Researcher: Which surface of the target does this binder cover?

Modeller: It covers a patch of helices, strands and loops on a SpoIIAA-like protein from Cytophagales, where aromatic and aliphatic side chains lie alongside charged ones. All structures here are computed, and every statement about binding is a prediction from a modelled interface, not a measurement.

Researcher: The target sequence is MYQNFATTAFLHVLYRPYSNELVGRWLCSVTEEQLREGYETMRQAALHHRCGCWQIDSRRRPDRRHNGPEWVVTQFLPQVQQELACPLRVAFLVLPDHYQEAEAANPSQASGFDAATPFQFVRFTDEGAAHAWLSQYCRYDQ

The starting design, a 66-residue minibinder, is SLREFLLRVAAKYIHEMIKRGDYDVDKVVEAVYEEYKKDPEKAGLNEKEAKELIREVKREYFDLLV

Predicted starting complex, target first:
Amino acid sequence: MYQNFATTAFLHVLYRPYSNELVGRWLCSVTEEQLREGYETMRQAALHHRCGCWQIDSRRRPDRRHNGPEWVVTQFLPQVQQELACPLRVAFLVLPDHYQEAEAANPSQASGFDAATPFQFVRFTDEGAAHAWLSQYCRYDQ
Amino acid sequence: SLREFLLRVAAKYIHEMIKRGDYDVDKVVEAVYEEYKKDPEKAGLNEKEAKELIREVKREYFDLLV
């Protein structure tokens, strides 16, 4: 079940109220300006819903090498975490490639992670695994 | 391959440094270079060449992630 927050030509931003998850679904290749605009929209949605659990689906962005700047995970997302004042967990859903196994094999689901880690991200090729990982850390808060 | 090896090592250090909140591109390059030096069978690059490749691989990691 989803609530639509924003729909543009290049990005859907959705919210799952029962799991308190934000979903950013990229629809095509984007310019750097569209990438920044899309992430800003996700920030606005996250602040609106007070949501620290994000799934970012990049499976439909076929040429990410030109549109995936380092600043997203090193500057933008850590700043959003501070603005939320809660832990931020981001699951990047990507197409399979040769380099993914080391990160996908991380057994974070079994670990007793506490709130001491303010920002964390993991890469997945399976949407169910991404959801399970987010649910482990981003429980619904009554 | 050497590129695949460097990418896996870089991904490990990048992920851990971001998680700790101490990400620094120069620290990533130095850490990956130290791992590169431990495998003499793959040593065919001098320090400058190896660090240039590690920086290229670092960019690829982020480009494939986001």

What happens with L7R, in the binder's first helix?

Modeller: Computed binding goes down sharply. Leu7 rests against the target's Tyr99, whereas the arginine variant has no reliably predicted binding position. A charged group probably makes a poor substitute for that hydrophobic contact, and leucine stays.

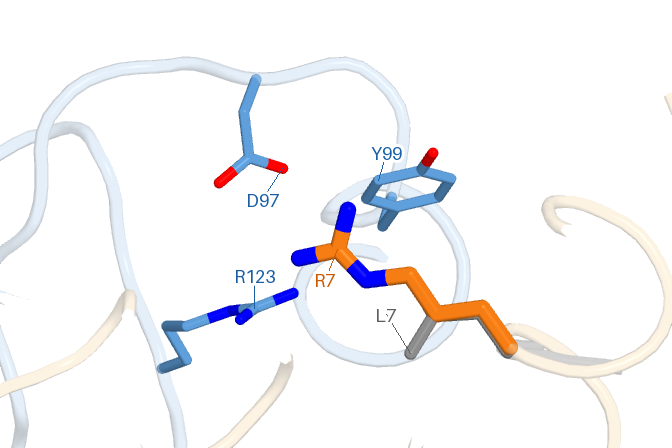
L7R is overlaid on the earlier pose, with the old side chain gray, the new one orange, and target residues Asp97, Tyr99 and Arg123 blue. The close-ups each come from a single predicted structure, whose polar contacts are dashed; the text counts only contacts that most of the models share.

Researcher: And Y23N, in the loop after that helix?

Modeller: It sends computed binding far down. Tyr23 hydrogen-bonds to the target's Glu70 and lies against both Glu70 and Thr74. With asparagine, the binder cannot be placed with confidence. Asparagine can form hydrogen bonds too, but it likely lacks the reach and broad surface of the ring.

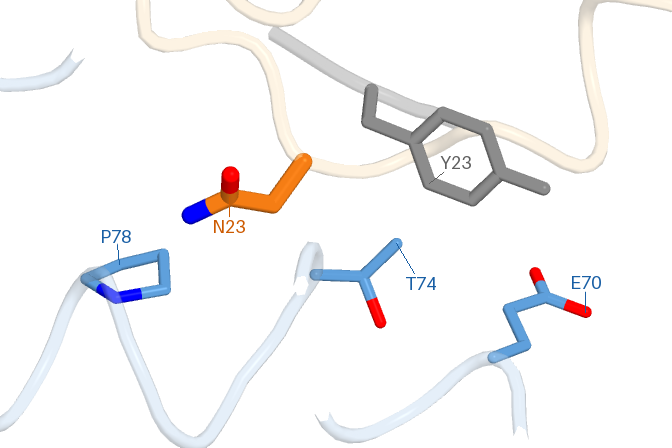
Y23N is superimposed on the earlier pose beside target residues Glu70, Thr74 and Pro78.

Researcher: What does A11I do in the first helix?

Modeller: Computed binding is about unchanged. Ala11 only grazes the target's Glu103, while isoleucine makes fuller contact, and the binder's Glu60 gains a hydrogen bond to target Tyr99. These additions bring no clear predicted benefit, so alanine is kept.

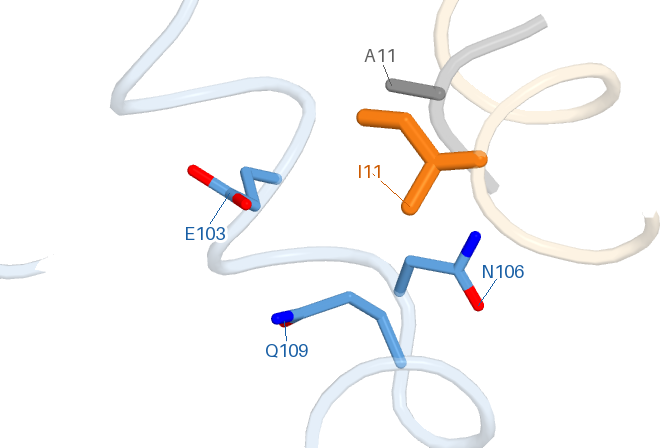
A11I is shown with target residues Glu103, Asn106 and Gln109.

Researcher: How about V66K, at the binder's C-terminus?

Modeller: Computed binding drops steeply. Val66 nestles among the target's Tyr39, Val72 and Phe92, with backbone hydrogen bonds to target Ser58 and Arg61. The lysine variant has no dependable pose, plausibly because a long, charged side chain is costly to bury in a hydrophobic pocket.

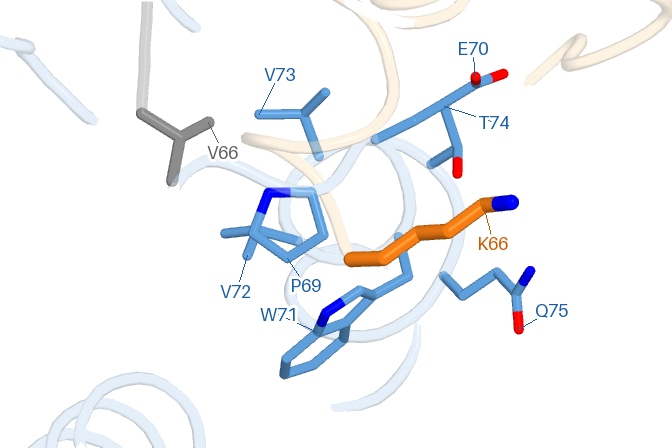
V66K is laid onto the earlier pose, with target residues Pro69 through Gln75.

Researcher: What comes of I18Y, in the first helix?

Modeller: Computed binding goes down. Ile18 contacts the target's Val73, Phe119 and Phe121. Tyrosine keeps those partners and adds a hydrogen bond to the Val73 backbone. Elsewhere, binder Val25 meets target Thr74, but binder Asp26 comes close to target Glu70. Repulsion between these acids, or the ring's bulk, may outweigh the new bond.

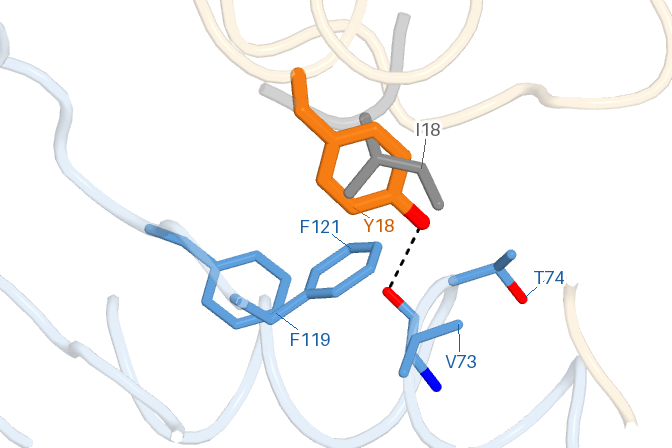
I18Y appears among target residues Val73, Thr74, Phe119 and Phe121.

Researcher: And L64P, near the end of the third helix?

Modeller: That takes computed binding down. Leu64 leans on the target's Tyr99, whereas proline merely brushes target Arg64, Val94 and Arg123. Binder Val66 gains packing against target Arg61, apparently too little to compensate. Proline also lacks a backbone amide hydrogen and may disturb the helix.

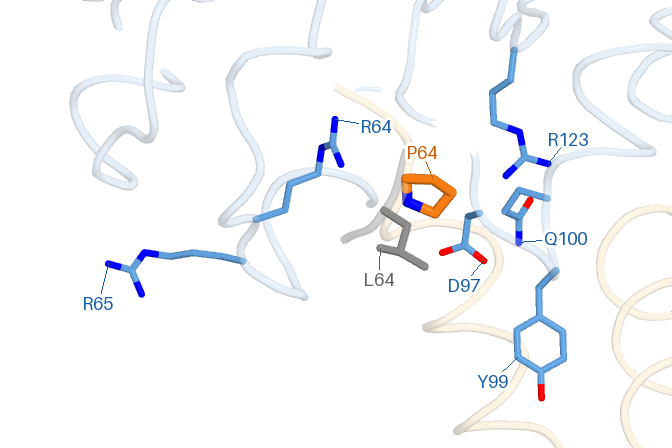
L64P is shown with target residues including Arg64, Tyr99 and Arg123.

Researcher: What about L64D at the same position?

Modeller: Computed binding falls a long way. In place of leucine's contact with target Tyr99, there is no trustworthy arrangement of the complex. Together with the proline result, this suggests the position needs a sizeable hydrophobic side chain that suits a helix.

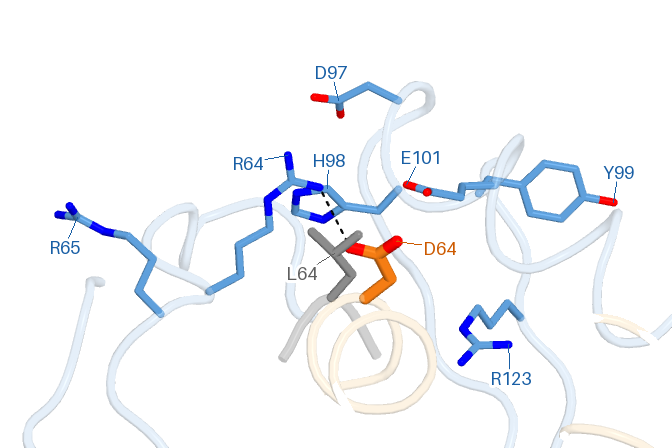
L64D is drawn with target residues including His98, Tyr99 and Glu101.

Researcher: How does E60R fare, also in the third helix?

Modeller: Computed binding goes down heavily. Glu60 makes only glancing contact with target Tyr99, yet the arginine variant has no convincing pose. That contact does not explain the loss, though reversing a charge near the target's arginine-rich loop could be unfavorable. The starting sequence remains the best design so far.

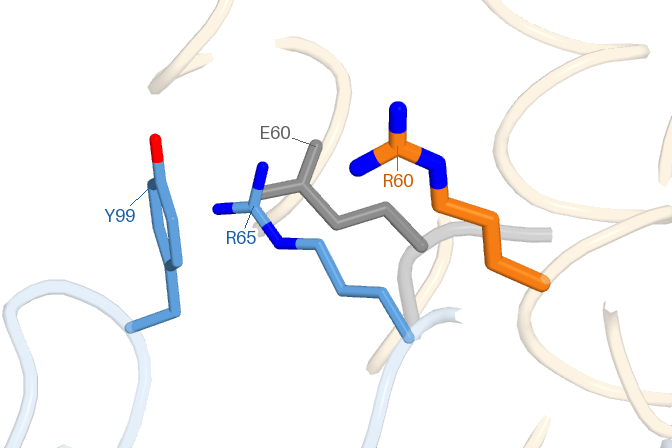
E60R is overlaid on the earlier pose near target residues Arg65 and Tyr99.

Researcher: What happens with V25T, in the second helix?

Modeller: Computed binding goes up sharply, making this the best design so far. Val25 has no consistent target contact, while threonine sits against the target's Glu70 and hydrogen-bonds to it. Threonine resembles valine in shape but replaces a methyl with a hydroxyl, a good partner for a carboxylate.

The pose also shifts. Binder Leu7 and Ala11 gain contact with target Ala105, and Ala11 with target Asn106. Meanwhile, binder His15, Ile18 and Leu65 lose the target's Phe121, Phe119 and Phe92, respectively. The gain may reflect both the new bond and this resettling. V25T is carried forward.

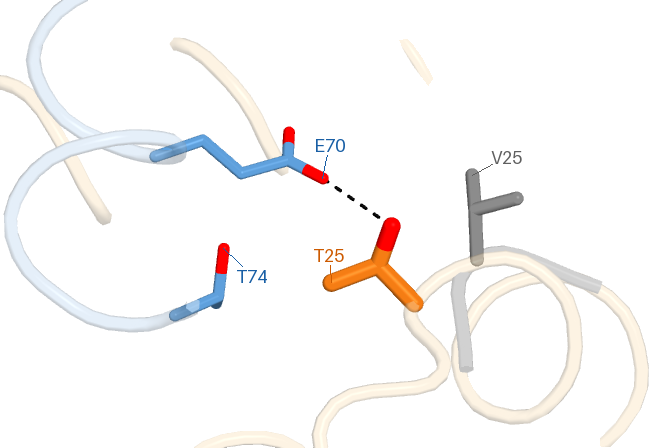
V25T is shown beside target residues Glu70 and Thr74.

Researcher: On that background, what does D63R do in the third helix?

Modeller: Computed binding goes far down. The binder's Asp63 lies against target Arg64 and makes a backbone hydrogen bond with it. Arginine keeps the packing, loses that bond and forms a salt bridge with target Glu101. Binder Lys19 also reaches target Phe113, but binder Ile18, Thr25 and Tyr61 lose their packing with target Val73, Glu70 and Ala102, respectively. The new bridge seems to come at the expense of the wider fit.

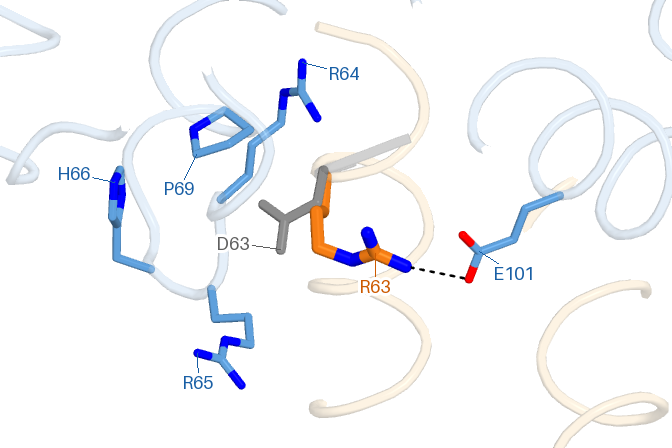
D63R appears with target residues Arg64, Arg65, His66, Pro69 and Glu101.

Researcher: And R8I, in the first helix?

Modeller: This mutation brings computed binding down. Arg8 touches target Ala105, whereas isoleucine meets target Ala102 in a shifted pose. Binder Leu7 returns from target Ala105 to Tyr99, and binder Ile18 regains target Phe119, while binder Ala11 and Thr25 lose packing with target Asn106 and Glu70. This looks like a partial reversal of the shift that came with V25T.

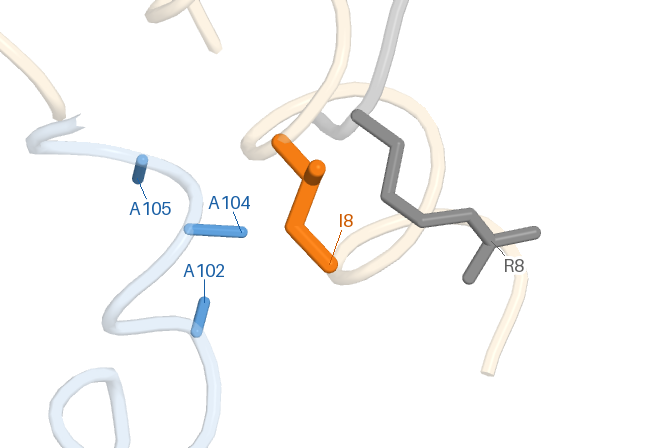
R8I is drawn with target residues Ala102, Ala104 and Ala105.

Researcher: What is the result of R59P, in the third helix?

Modeller: Computed binding drops greatly. Arg59 lies along the target's His66, and with proline the binder's placement becomes uncertain. Proline removes the long side chain and may also distort the helix, two effects this step cannot separate.

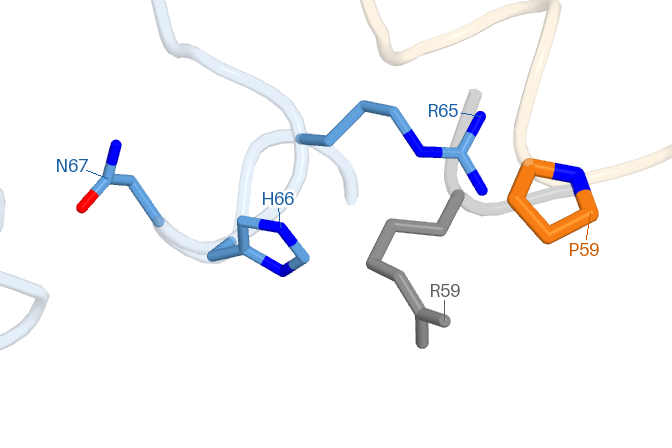
R59P is shown near target residues Arg65, His66 and Asn67.

Researcher: How about Y61W, in the same helix?

Modeller: Computed binding goes down by a wide margin. Tyr61 covers the target's Ala102 and Ala105, while tryptophan contacts target Asn106 instead. Binder Ile18 regains target Phe119, but binder Ala11, Leu64 and Val66 part from target Ala105, His98 and Val72, respectively. The larger ring probably cannot sit over those alanines without displacing its neighbors.

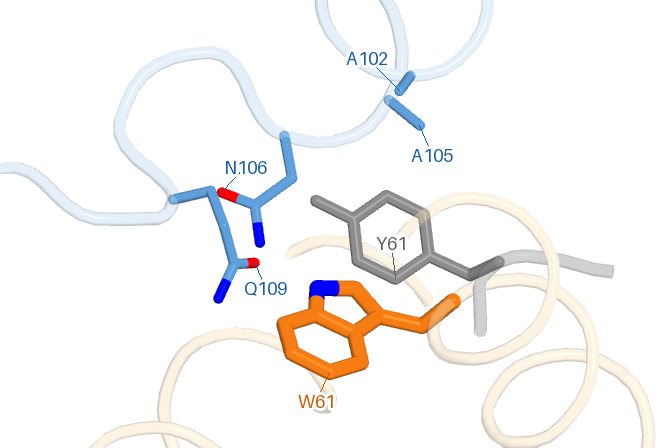
Y61W appears with target residues Ala102, Ala105, Asn106 and Gln109.

Researcher: What does H15N do in the first helix?

Modeller: Computed binding holds about level. His15 touches the target's Asn106, Gln109 and Phe113, and asparagine only skims Asn106. Those histidine contacts appear to contribute little, but with no clear gain, His15 stays.

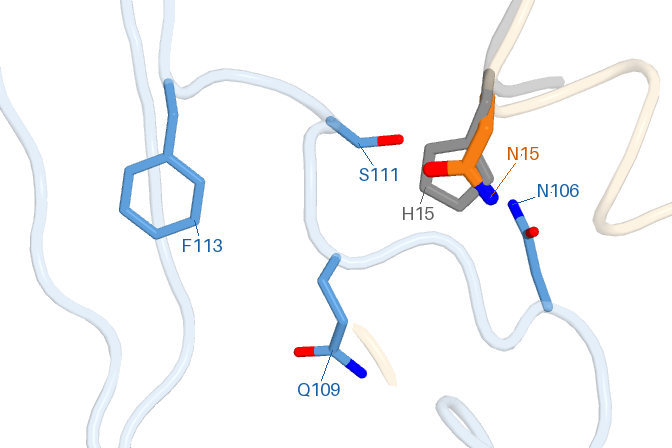
H15N is shown with target residues Asn106, Gln109, Ser111 and Phe113.

Researcher: And L65F, at the end of the third helix?

Modeller: Computed binding goes down. Leu65 sits against the target's Phe121 and Arg123, and phenylalanine adds Phe92. Binder Ile18 and Val66 also gain target Phe119 and Tyr39. However, binder Leu7, Ala11 and His15 lose target Ala105, Asn106 and Gln109, respectively. Extra bulk in the aromatic patch may loosen the first helix's fit elsewhere.

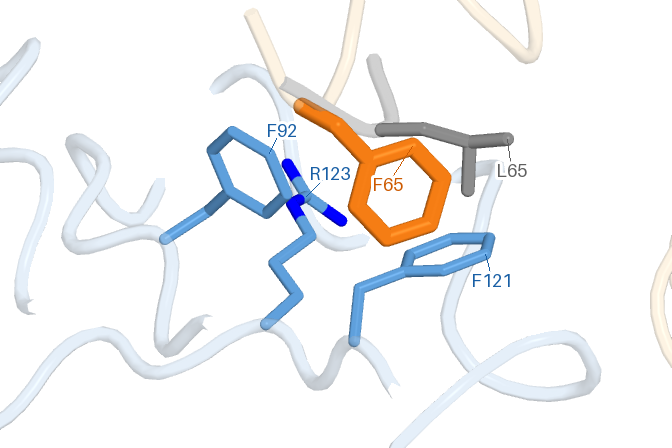
L65F is drawn among target residues Phe92, Phe121 and Arg123.

Researcher: What follows from K58R, in the third helix?

Modeller: There is little change in computed binding. Both side chains form a salt bridge with target Glu70. Arginine adds packing there, while binder Tyr23 and Val66 lose target Phe119 and Val72. Either positive residue seems to serve, and lysine is retained.

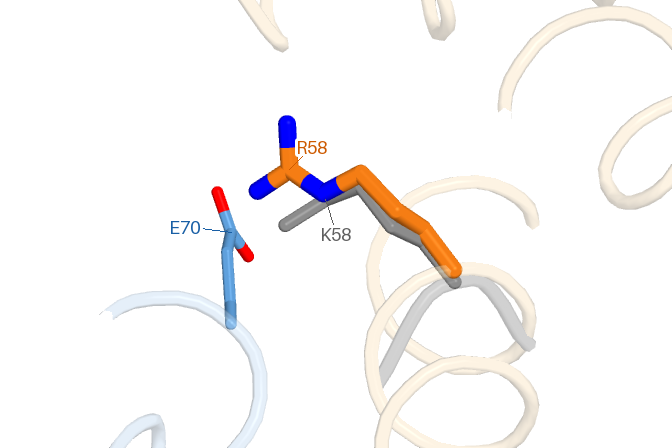
K58R is shown with target residue Glu70.

Researcher: What about D63S, in that same helix?

Modeller: Computed binding goes up. Serine keeps aspartate's packing against target Arg64, though not the backbone hydrogen bond. Binder Glu60 now lies against Arg64 and forms a salt bridge with it, and binder Val66 gains target Val73. Binder Ala11 and Tyr23 lose packing with target Asn106 and Phe119.

A small, neutral side chain may leave Arg64 free to pair with Glu60, without the disruption that accompanies D63R. D63S joins V25T in the best design so far.

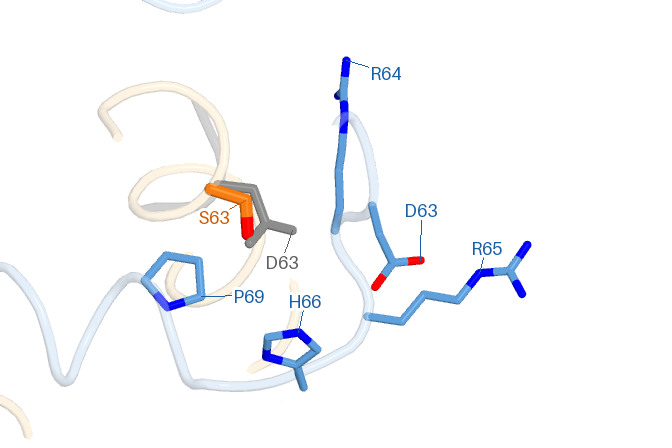
The binder's D63S appears with the target's own Asp63, Arg64, Arg65, His66 and Pro69.

Researcher: With serine in place, how does H15N fare in the first helix?

Modeller: Computed binding again stays about the same. His15 contacts target Asn106 and Gln109, while asparagine hardly reaches Asn106. Binder Glu60 and Val66 also lose packing with target Arg64 and Val73, at little predicted cost. The mutation is not carried forward.

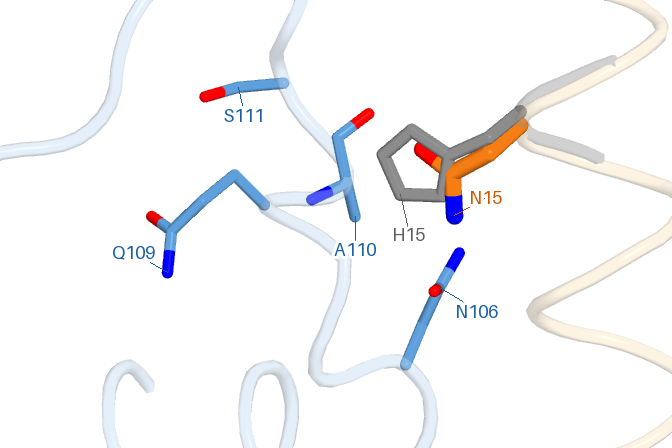
H15N is drawn beside target residues Asn106, Gln109, Ala110 and Ser111.

Researcher: Which design is best overall?

Modeller: The one carrying V25T and D63S. Its computed binding is far above that of the start, and its interface is predicted with confidence. Its sequence is SLREFLLRVAAKYIHEMIKRGDYDTDKVVEAVYEEYKKDPEKAGLNEKEAKELIREVKREYFSLLV

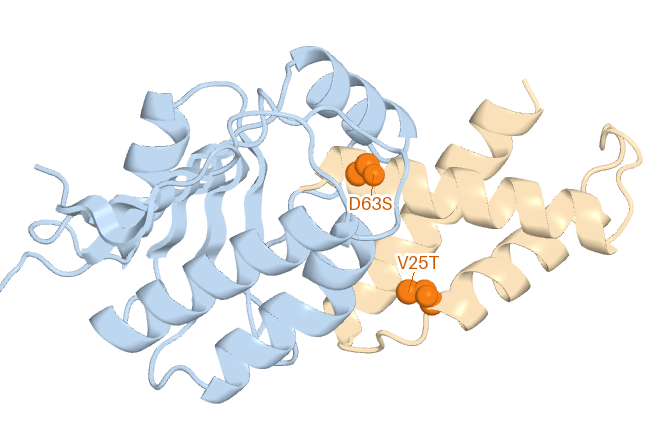
The whole final complex shows the target in pale blue and the binder in pale orange, with the changed side chains, Thr25 and Ser63, as orange spheres.

Researcher: So what does this target want from a binder?

Modeller: The predictions favor a hydrophobic center with well-placed polar partners around it. Binder Ile18, Phe62, Leu65 and Val66 together cover the target's Val72, Val73, Phe92 and Phe121, though Phe62 is never varied. Binder Leu7, Tyr61 and Leu64 cover the target helix from His98 to Ala105, and binder Tyr23 lies over target Thr74 and Pro78. Among the variants compared, aliphatic side chains do best at binder positions 7, 18, 64, 65 and 66, and tyrosine at 23 and 61.

Around that center, the target's Glu70 is best served by threonine's hydroxyl at binder position 25 and a positive charge at 58. Its Arg64 is best served by glutamate at binder position 60, with a small, neutral residue at 63. Binder positions 11 and 15 tolerate the changes tried.

The predictions argue against charges in place of the binder's Leu7, Leu64 or Val66, arginine at 60 or 63, proline at 59 or 64, isoleucine at 8, and a short polar residue at 23. They also disfavor bulkier aromatics at 18, 61 and 65, where new contacts come with lower computed binding.